# Fitting a nanobody to the active-site loops of a thioredoxin

This site on a Saganbacteria thioredoxin poses a mixed chemical problem. Its loops expose nonpolar side chains beside backbone groups that need hydrogen bonds, with charged residues close by. A binder has to cover the greasy parts without leaving polar groups buried and unpaired.

Target: MHNYQSTKGISDLSVALKSGRPVVVKLGADWCPPCRQMKPILTELKQELDGKAVILDLDIEKNRDLAKQFKVTLIPTTIFYDKSGKVKSVKVGFLSKQQIKRELGL

Starting nanobody: DVQLQESGGGLVQAGGSLRLSCAASGSIFFFYAMGWWRQAPGKEREFVARIDFAGSTKLADSVKGRFTISIDSAENTLALQMNRLKPEDTAVYYCFARSRNKYWGQGTQVTVSS

Computed backbone of the complex, before any changes:
């Protein structure tokens, strides 16, 4: 029996980075049109990738520590962490479902 | 709040090149688009170039092939490389950024002499 743990309910980055799964963090804002366009994509990916990856859609104004850490000025910005919690890549701008899955190696 | 400051303008002979820069400063700020507009004497401000949310660029037809827009996210600067300049490119060039509000720089003069 394989160990399966749902990842779609994880919303805390520190918990996500200890999940043993890749983590995708999108930093955006509701007043940002391309950020809003990504919302349904991320909602779908949370379901599709349950147990395989953690997907976090974070408000950048409520996560200024991350904005400062990655020197984010352009939104949306998406940060990809590997299974060990290390940063794999950072992508600026709108990402499609396929682009996100490709970055995850899926 | 947020301030945009252009630099790199000046006088250049036709056929020459200039590189404009736009730096953003102030409190923590977030943009989903940045670009350049220009205004010649007696004319309305017109679009020149934009980088927006897919990382794609768009250039006005009049400058396509001659101008290149880029962004240095490490330095938080927007650049406009202007090659093969013509007298009709003479204008004040304004940096533009879009956040909750629209932000404009003060402008930098570009003068192309024949």
């Amino acid at each position: 029996m394989h160990n399966y743990q749902s990842t779609k309910g994880i919303s805390d980055l520190s918990v996500a980075l200890k999940s043993g799964r890749p983590v995708v963090v999108k930093l955006g804002a509701d007043w940002c049109p391309p950020c809003r366009q990504m919302k349904p994509i991320l909602t779908e990916l949370k379901q599709e990738l349950d147990g395989k990856a953690v997907i976090l859609d974070l408000d950048i104004e409520k996560n200024r520590d991350l904005a400062k850490q990655f020197k984010v000025t352009l939104i949306p910005t998406t940060i990809f962490y590997d299974k060990s919690g290390k940063v794999k890549s950072v992508k600026v701008g709108f990402l499609s479902k396929q682009q996100i899955k490709r970055e995850l190696g899926l | 709040d947020v301030q945009l400051q252009e630099s790199g303008g000046g006088l250049v002979q036709a056929g020459g090149s200039l590189r404009l820069s736009c730096a953003a400063s102030g409190s923590i700020f977030f943009f989903y688009a940045m670009g350049w507009w220009r205004q010649a004497p007696g004319k309305e401000r017109e679009f020149v170039a934009r980088i927006d949310f897919a990382g794609s660029t768009k250039l006005a037809d009049s400058v396509k092939g001659r101008f290149t827009i880029s962004i240095d996210s490490a330095e938080n600067t927007l650049a406009l490389q202007m090659n093969r300049l013509k007298p009709e490119d003479t204008a004040v060039y304004y940096c533009f950024a879009r956040s909750r509000n629209k932000y404009w720089g003060q402008g930098t003069q570009v003068t192309v002499s024949s």

The structures and the effect of every mutation come from computational prediction, not measurement. Each variant is compared with the parent sequence, meaning the best design so far.

## F53K

F53K in CDR2 scores far below the starting sequence. The binder's F53 makes a backbone hydrogen bond with target F94, whereas the lysine variant cannot be placed reliably. Lysine has the same backbone groups, so the likely trouble is bringing a charge into nonpolar surroundings.

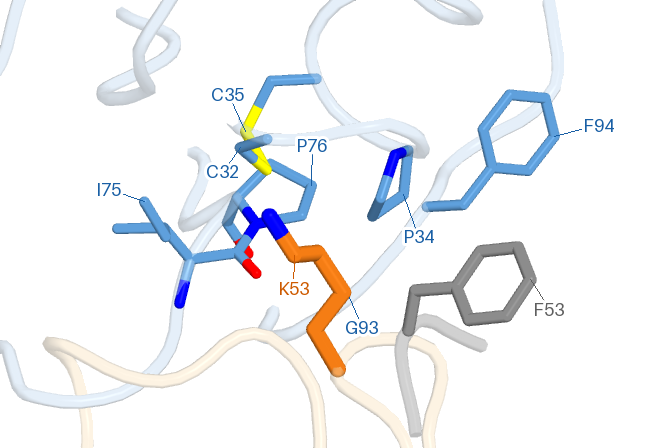
F53K overlaid on the parent's pose near target I75, G93 and F94, with the old side chain gray, the new one orange and target residues blue. In every panel, a dashed line is a polar contact in that particular model; the text goes by what most predictions agree on, which may be fewer bonds.

## Y32T

Predicted binding is weaker with Y32T in CDR1. The tyrosine lies across target W31, C32, P33, P34 and I75, while threonine reaches only C32. A short, branched side chain probably cannot cover this broad patch.

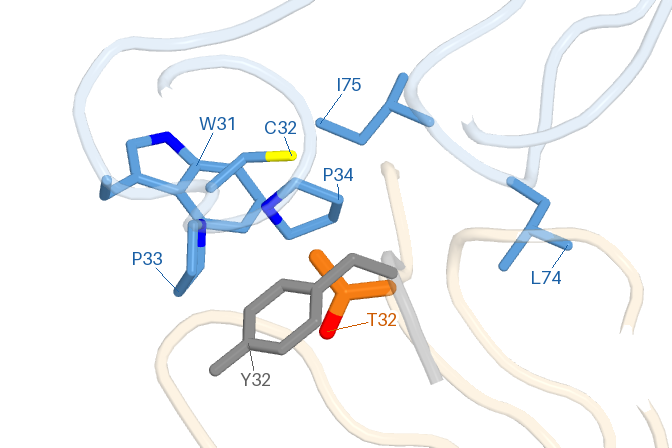
Y32T beside target W31, C32, P33 and P34.

## F30Y and R100L

Together, F30Y in CDR1 and R100L in CDR3 come out far behind in the prediction. The parent's F30 sits against target I60, E61, A67, V72 and I75, and its R100 rests on target W31 while forming a salt bridge with E61. Leucine cannot supply that charge, but the variant has no dependable pose and the two effects cannot be separated.

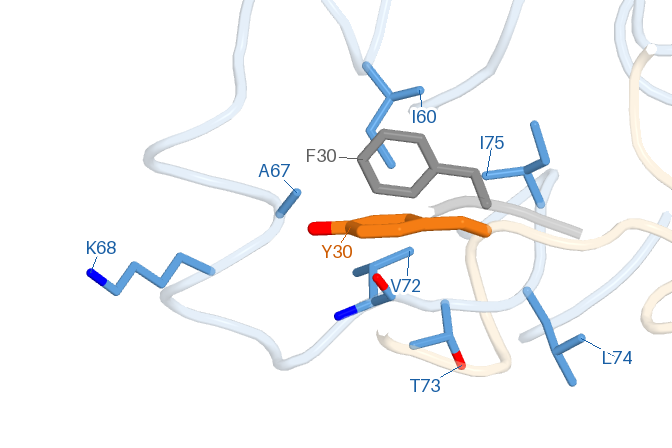
F30Y overlaid on the parent's pose near target I60, A67, V72 and I75.

## M34L

M34L in CDR1 scores above the parent sequence and is carried forward. Both side chains touch target L74, and elsewhere binder N76 stops packing against target T73. The less flexible leucine may be easier to hold in place, though the contacts do not explain the gain.

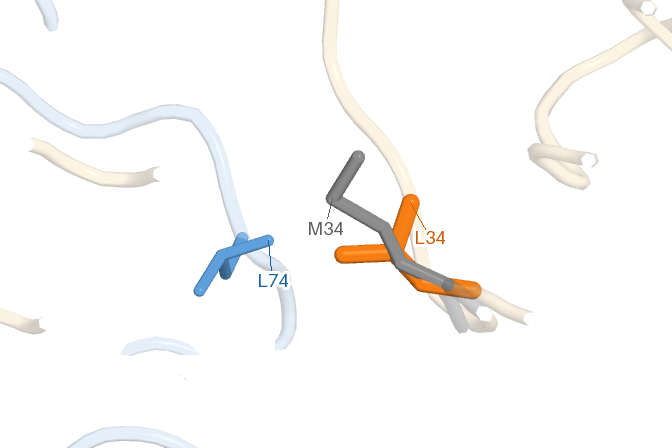
M34L next to target L74.

## Y32F

Y32F scores level with the parent sequence, so tyrosine stays. Either ring covers target W31, C32, P33 and P34, which suggests that the aromatic surface does the work and the hydroxyl adds little.

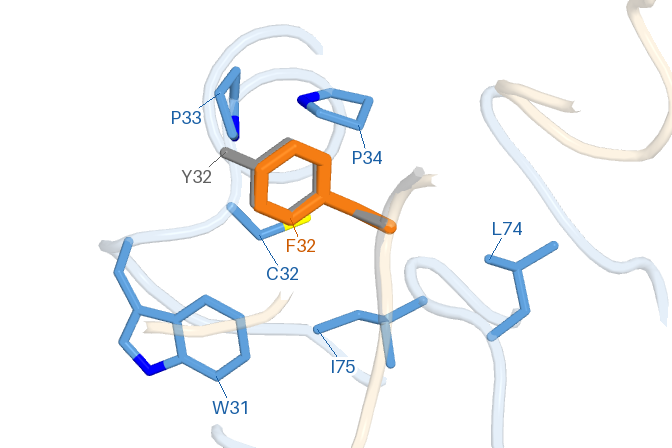
Y32F against target W31, C32, P33 and P34.

## A54W

With A54W in CDR2, predicted binding is about the same, and the mutation is not kept. Alanine only grazes target P34, Q37 and F94, while tryptophan settles against P33, P34 and Q37. Extra contact here brings no evident benefit.

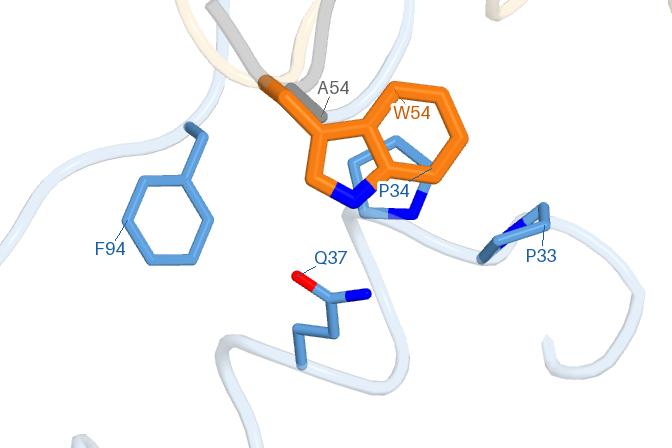
A54W with target P33, P34, Q37 and F94.

## F53L

F53L comes out ahead in the prediction and joins M34L in the parent sequence. The backbone hydrogen bond to target F94 survives, as does contact with G93, but the side chain trades target L74 and V92 for I75. Leucine may fit this nonpolar spot more comfortably than a rigid ring.

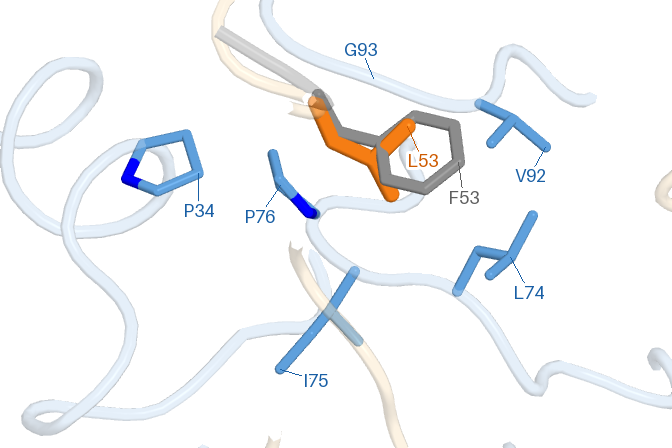
F53L among target L74, I75, V92 and G93.

## S99E and R100L

The CDR3 pair S99E and R100L scores far below the parent sequence. Both original residues lean on target W31, and the variant yields no trustworthy pose. Removing the salt bridge while adding an acid near target E61 could turn attraction into repulsion, although neither mutation is isolated.

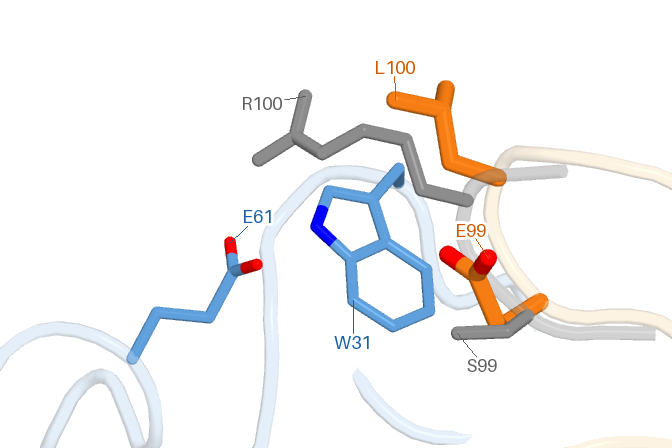
S99E and R100L overlaid on the parent's pose beside target W31 and E61.

## Y32L

Predicted binding is much weaker with Y32L. Where tyrosine covers target W31 through P34, leucine merely brushes P34. The nanobody shifts, and its F30 loses target I60 and E61. Binder I28 picks up target I60 and I75, and binder F29 swaps packing on target T73 for a backbone hydrogen bond. The ring at binder position 32 seems to help set the whole loop's position.

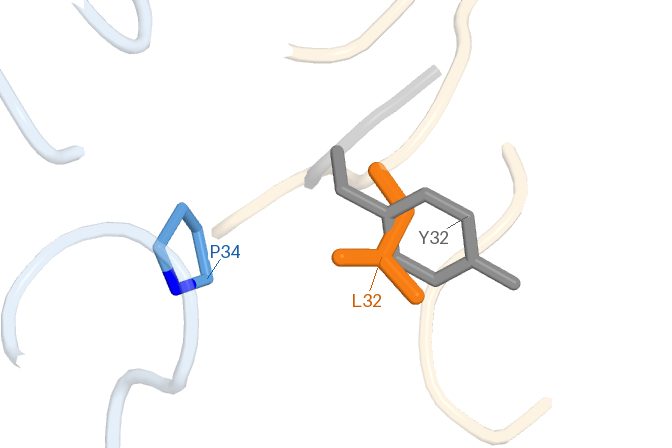
Y32L near target P34, with the parent overlaid on the new pose.

## F31M and L53I

Combining F31M in CDR1 with L53I puts the variant far behind in the prediction. Methionine preserves the backbone hydrogen bonds to target T73 and I75 and the contact with L74. Isoleucine moves from target I75 to L74 and V92 and loses the hydrogen bond to F94. Binder F29 and S99 also lose their packing on target T73 and W31, respectively. Isoleucine's branching near the backbone may be responsible, but either mutation could contribute.

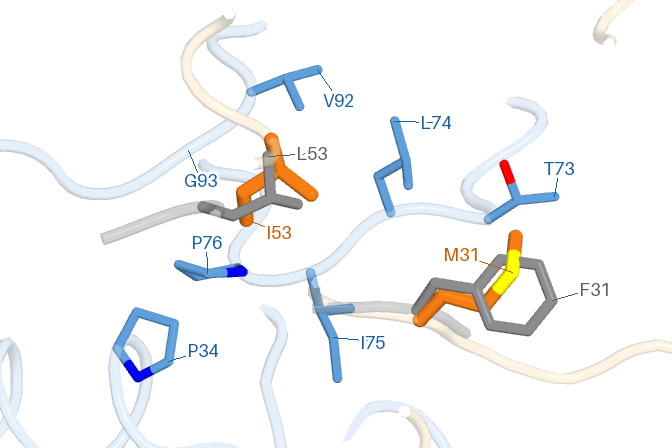
F31M and L53I with target T73, L74, I75, V92 and G93.

## Y32I and R100L

Y32I with R100L scores far below the parent sequence. The pair removes both the ring covering target W31 through P34 and the salt bridge to target E61, and no reliable binding orientation emerges. Both losses plausibly matter.

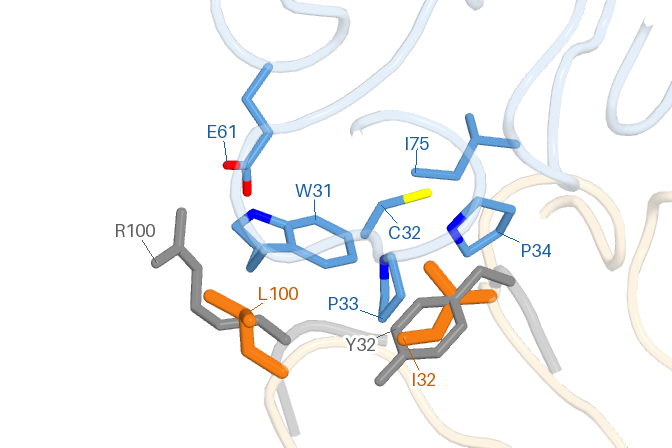
Y32I and R100L overlaid on the parent's pose near target W31, P33, P34 and E61.

## S99Y

S99Y makes predicted binding much weaker. Like serine, tyrosine touches target W31, and it even adds a hydrogen bond to target E61. These contacts do not account for the drop, though the added bulk might strain CDR3.

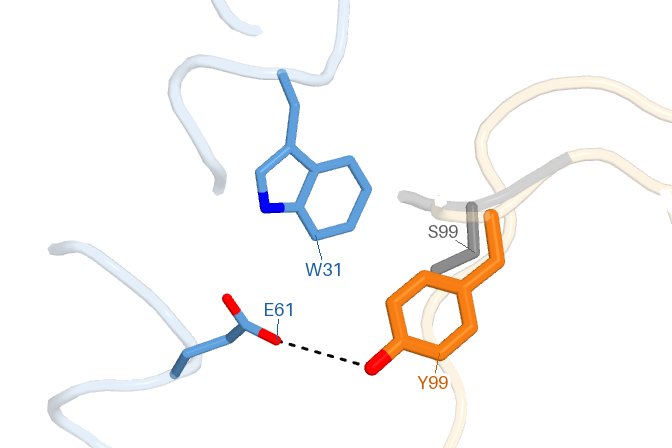
S99Y beside target W31 and E61.

## F31L

F31L roughly ties with the parent sequence and is not retained. Leucine keeps the backbone hydrogen bonds to target T73 and I75 and still meets L74. This tolerance suggests a mainly backbone role, and it casts some suspicion on L53I in the earlier pair.

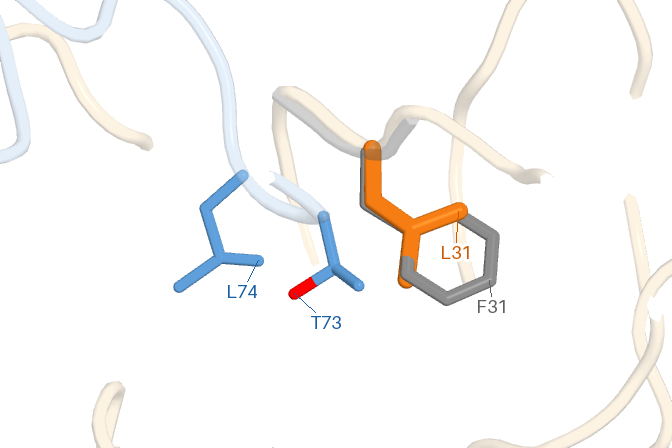
F31L next to target T73 and L74.

## D52K and S99A

The prediction places D52K in CDR2 plus S99A far behind. The aspartate only skims target P34, and lysine finds no consistent partner, while alanine still touches target W31. Binder L34 gains contact with target L74, and binder F29 loses target T73. These small changes leave the cause unclear.

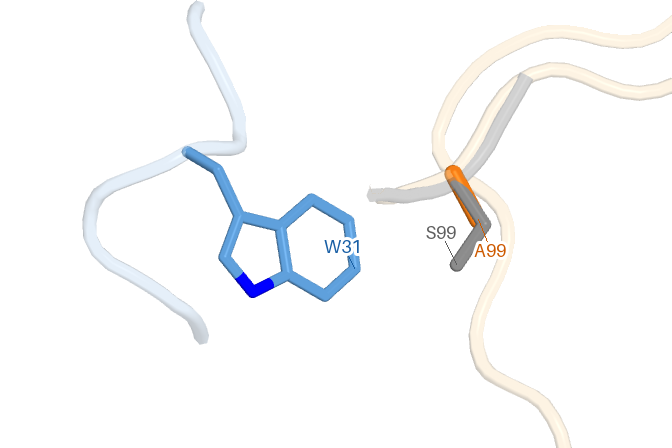
S99A against target W31.

## S99W

S99W scores far below the parent sequence. Tryptophan contacts target W31 just as serine does, so no lost partner explains the result. Taken with S99Y, it suggests that this position accommodates large rings poorly.

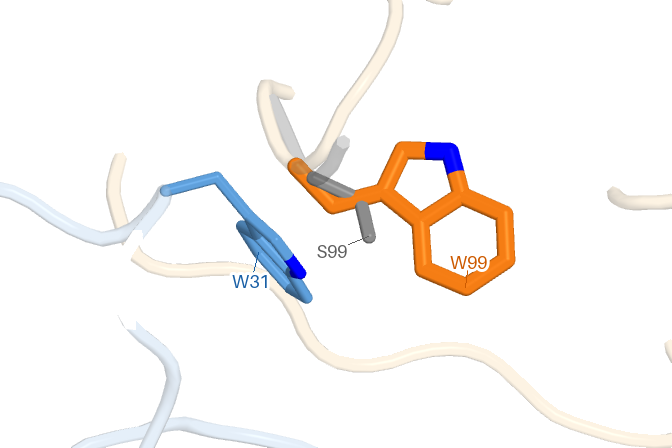
S99W beside target W31.

## I28N and F30Y

Predicted binding is stronger with I28N and F30Y in CDR1, and both are kept. Asparagine maintains the contact with target R64, and tyrosine retains target I60, E61, A67 and I75 while losing V72. More polar side chains may suit this partly charged edge, but neither mutation can take the credit alone. Since F30Y is tolerated here, R100L looks the likelier problem in their earlier pairing.

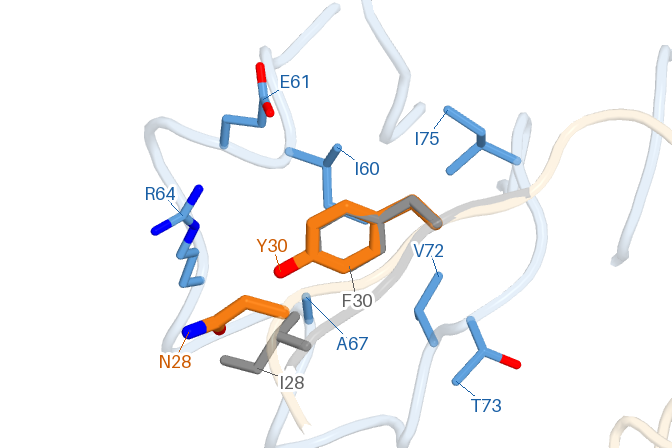
I28N and F30Y with target I60, E61, R64, A67 and I75.

## The final design and what this target wants

The best design overall carries I28N, F30Y, M34L and F53L, and its predicted binding is much stronger than that of the starting nanobody.

Final sequence: DVQLQESGGGLVQAGGSLRLSCAASGSNFYFYALGWWRQAPGKEREFVARIDLAGSTKLADSVKGRFTISIDSAENTLALQMNRLKPEDTAVYYCFARSRNKYWGQGTQVTVSS

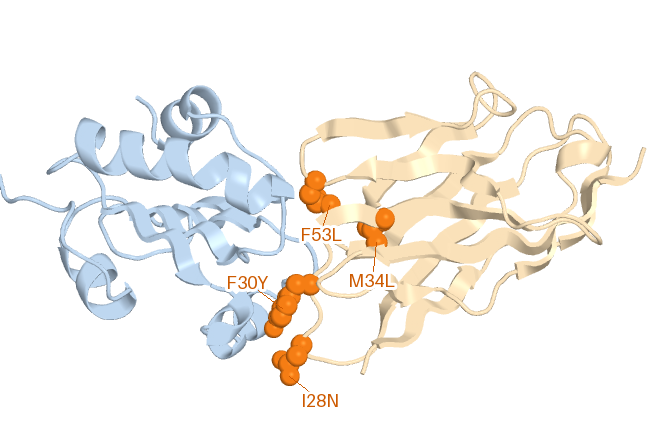
The whole final complex, with the target pale blue, the binder pale orange and the mutated side chains as orange spheres.

The predictions favor an interface centered on CDR1. Binder position 32 wants an aromatic ring, tyrosine or phenylalanine, over target W31 through P34, and position 30 places another against target I60 and A67. Binder position 31 pairs its backbone with target T73 and I75 and accepts phenylalanine or leucine. Leucine is favored at binder positions 34 and 53, the latter keeping its backbone bond to target F94, and N28 is favored together with Y30.

In CDR3, the predictions favor keeping the small S99 beside target W31 and probably R100 opposite target E61, although that arginine is only ever changed alongside another residue. They argue against lysine at binder position 53, losing the ring at 32 and adding bulky aromatics at 99.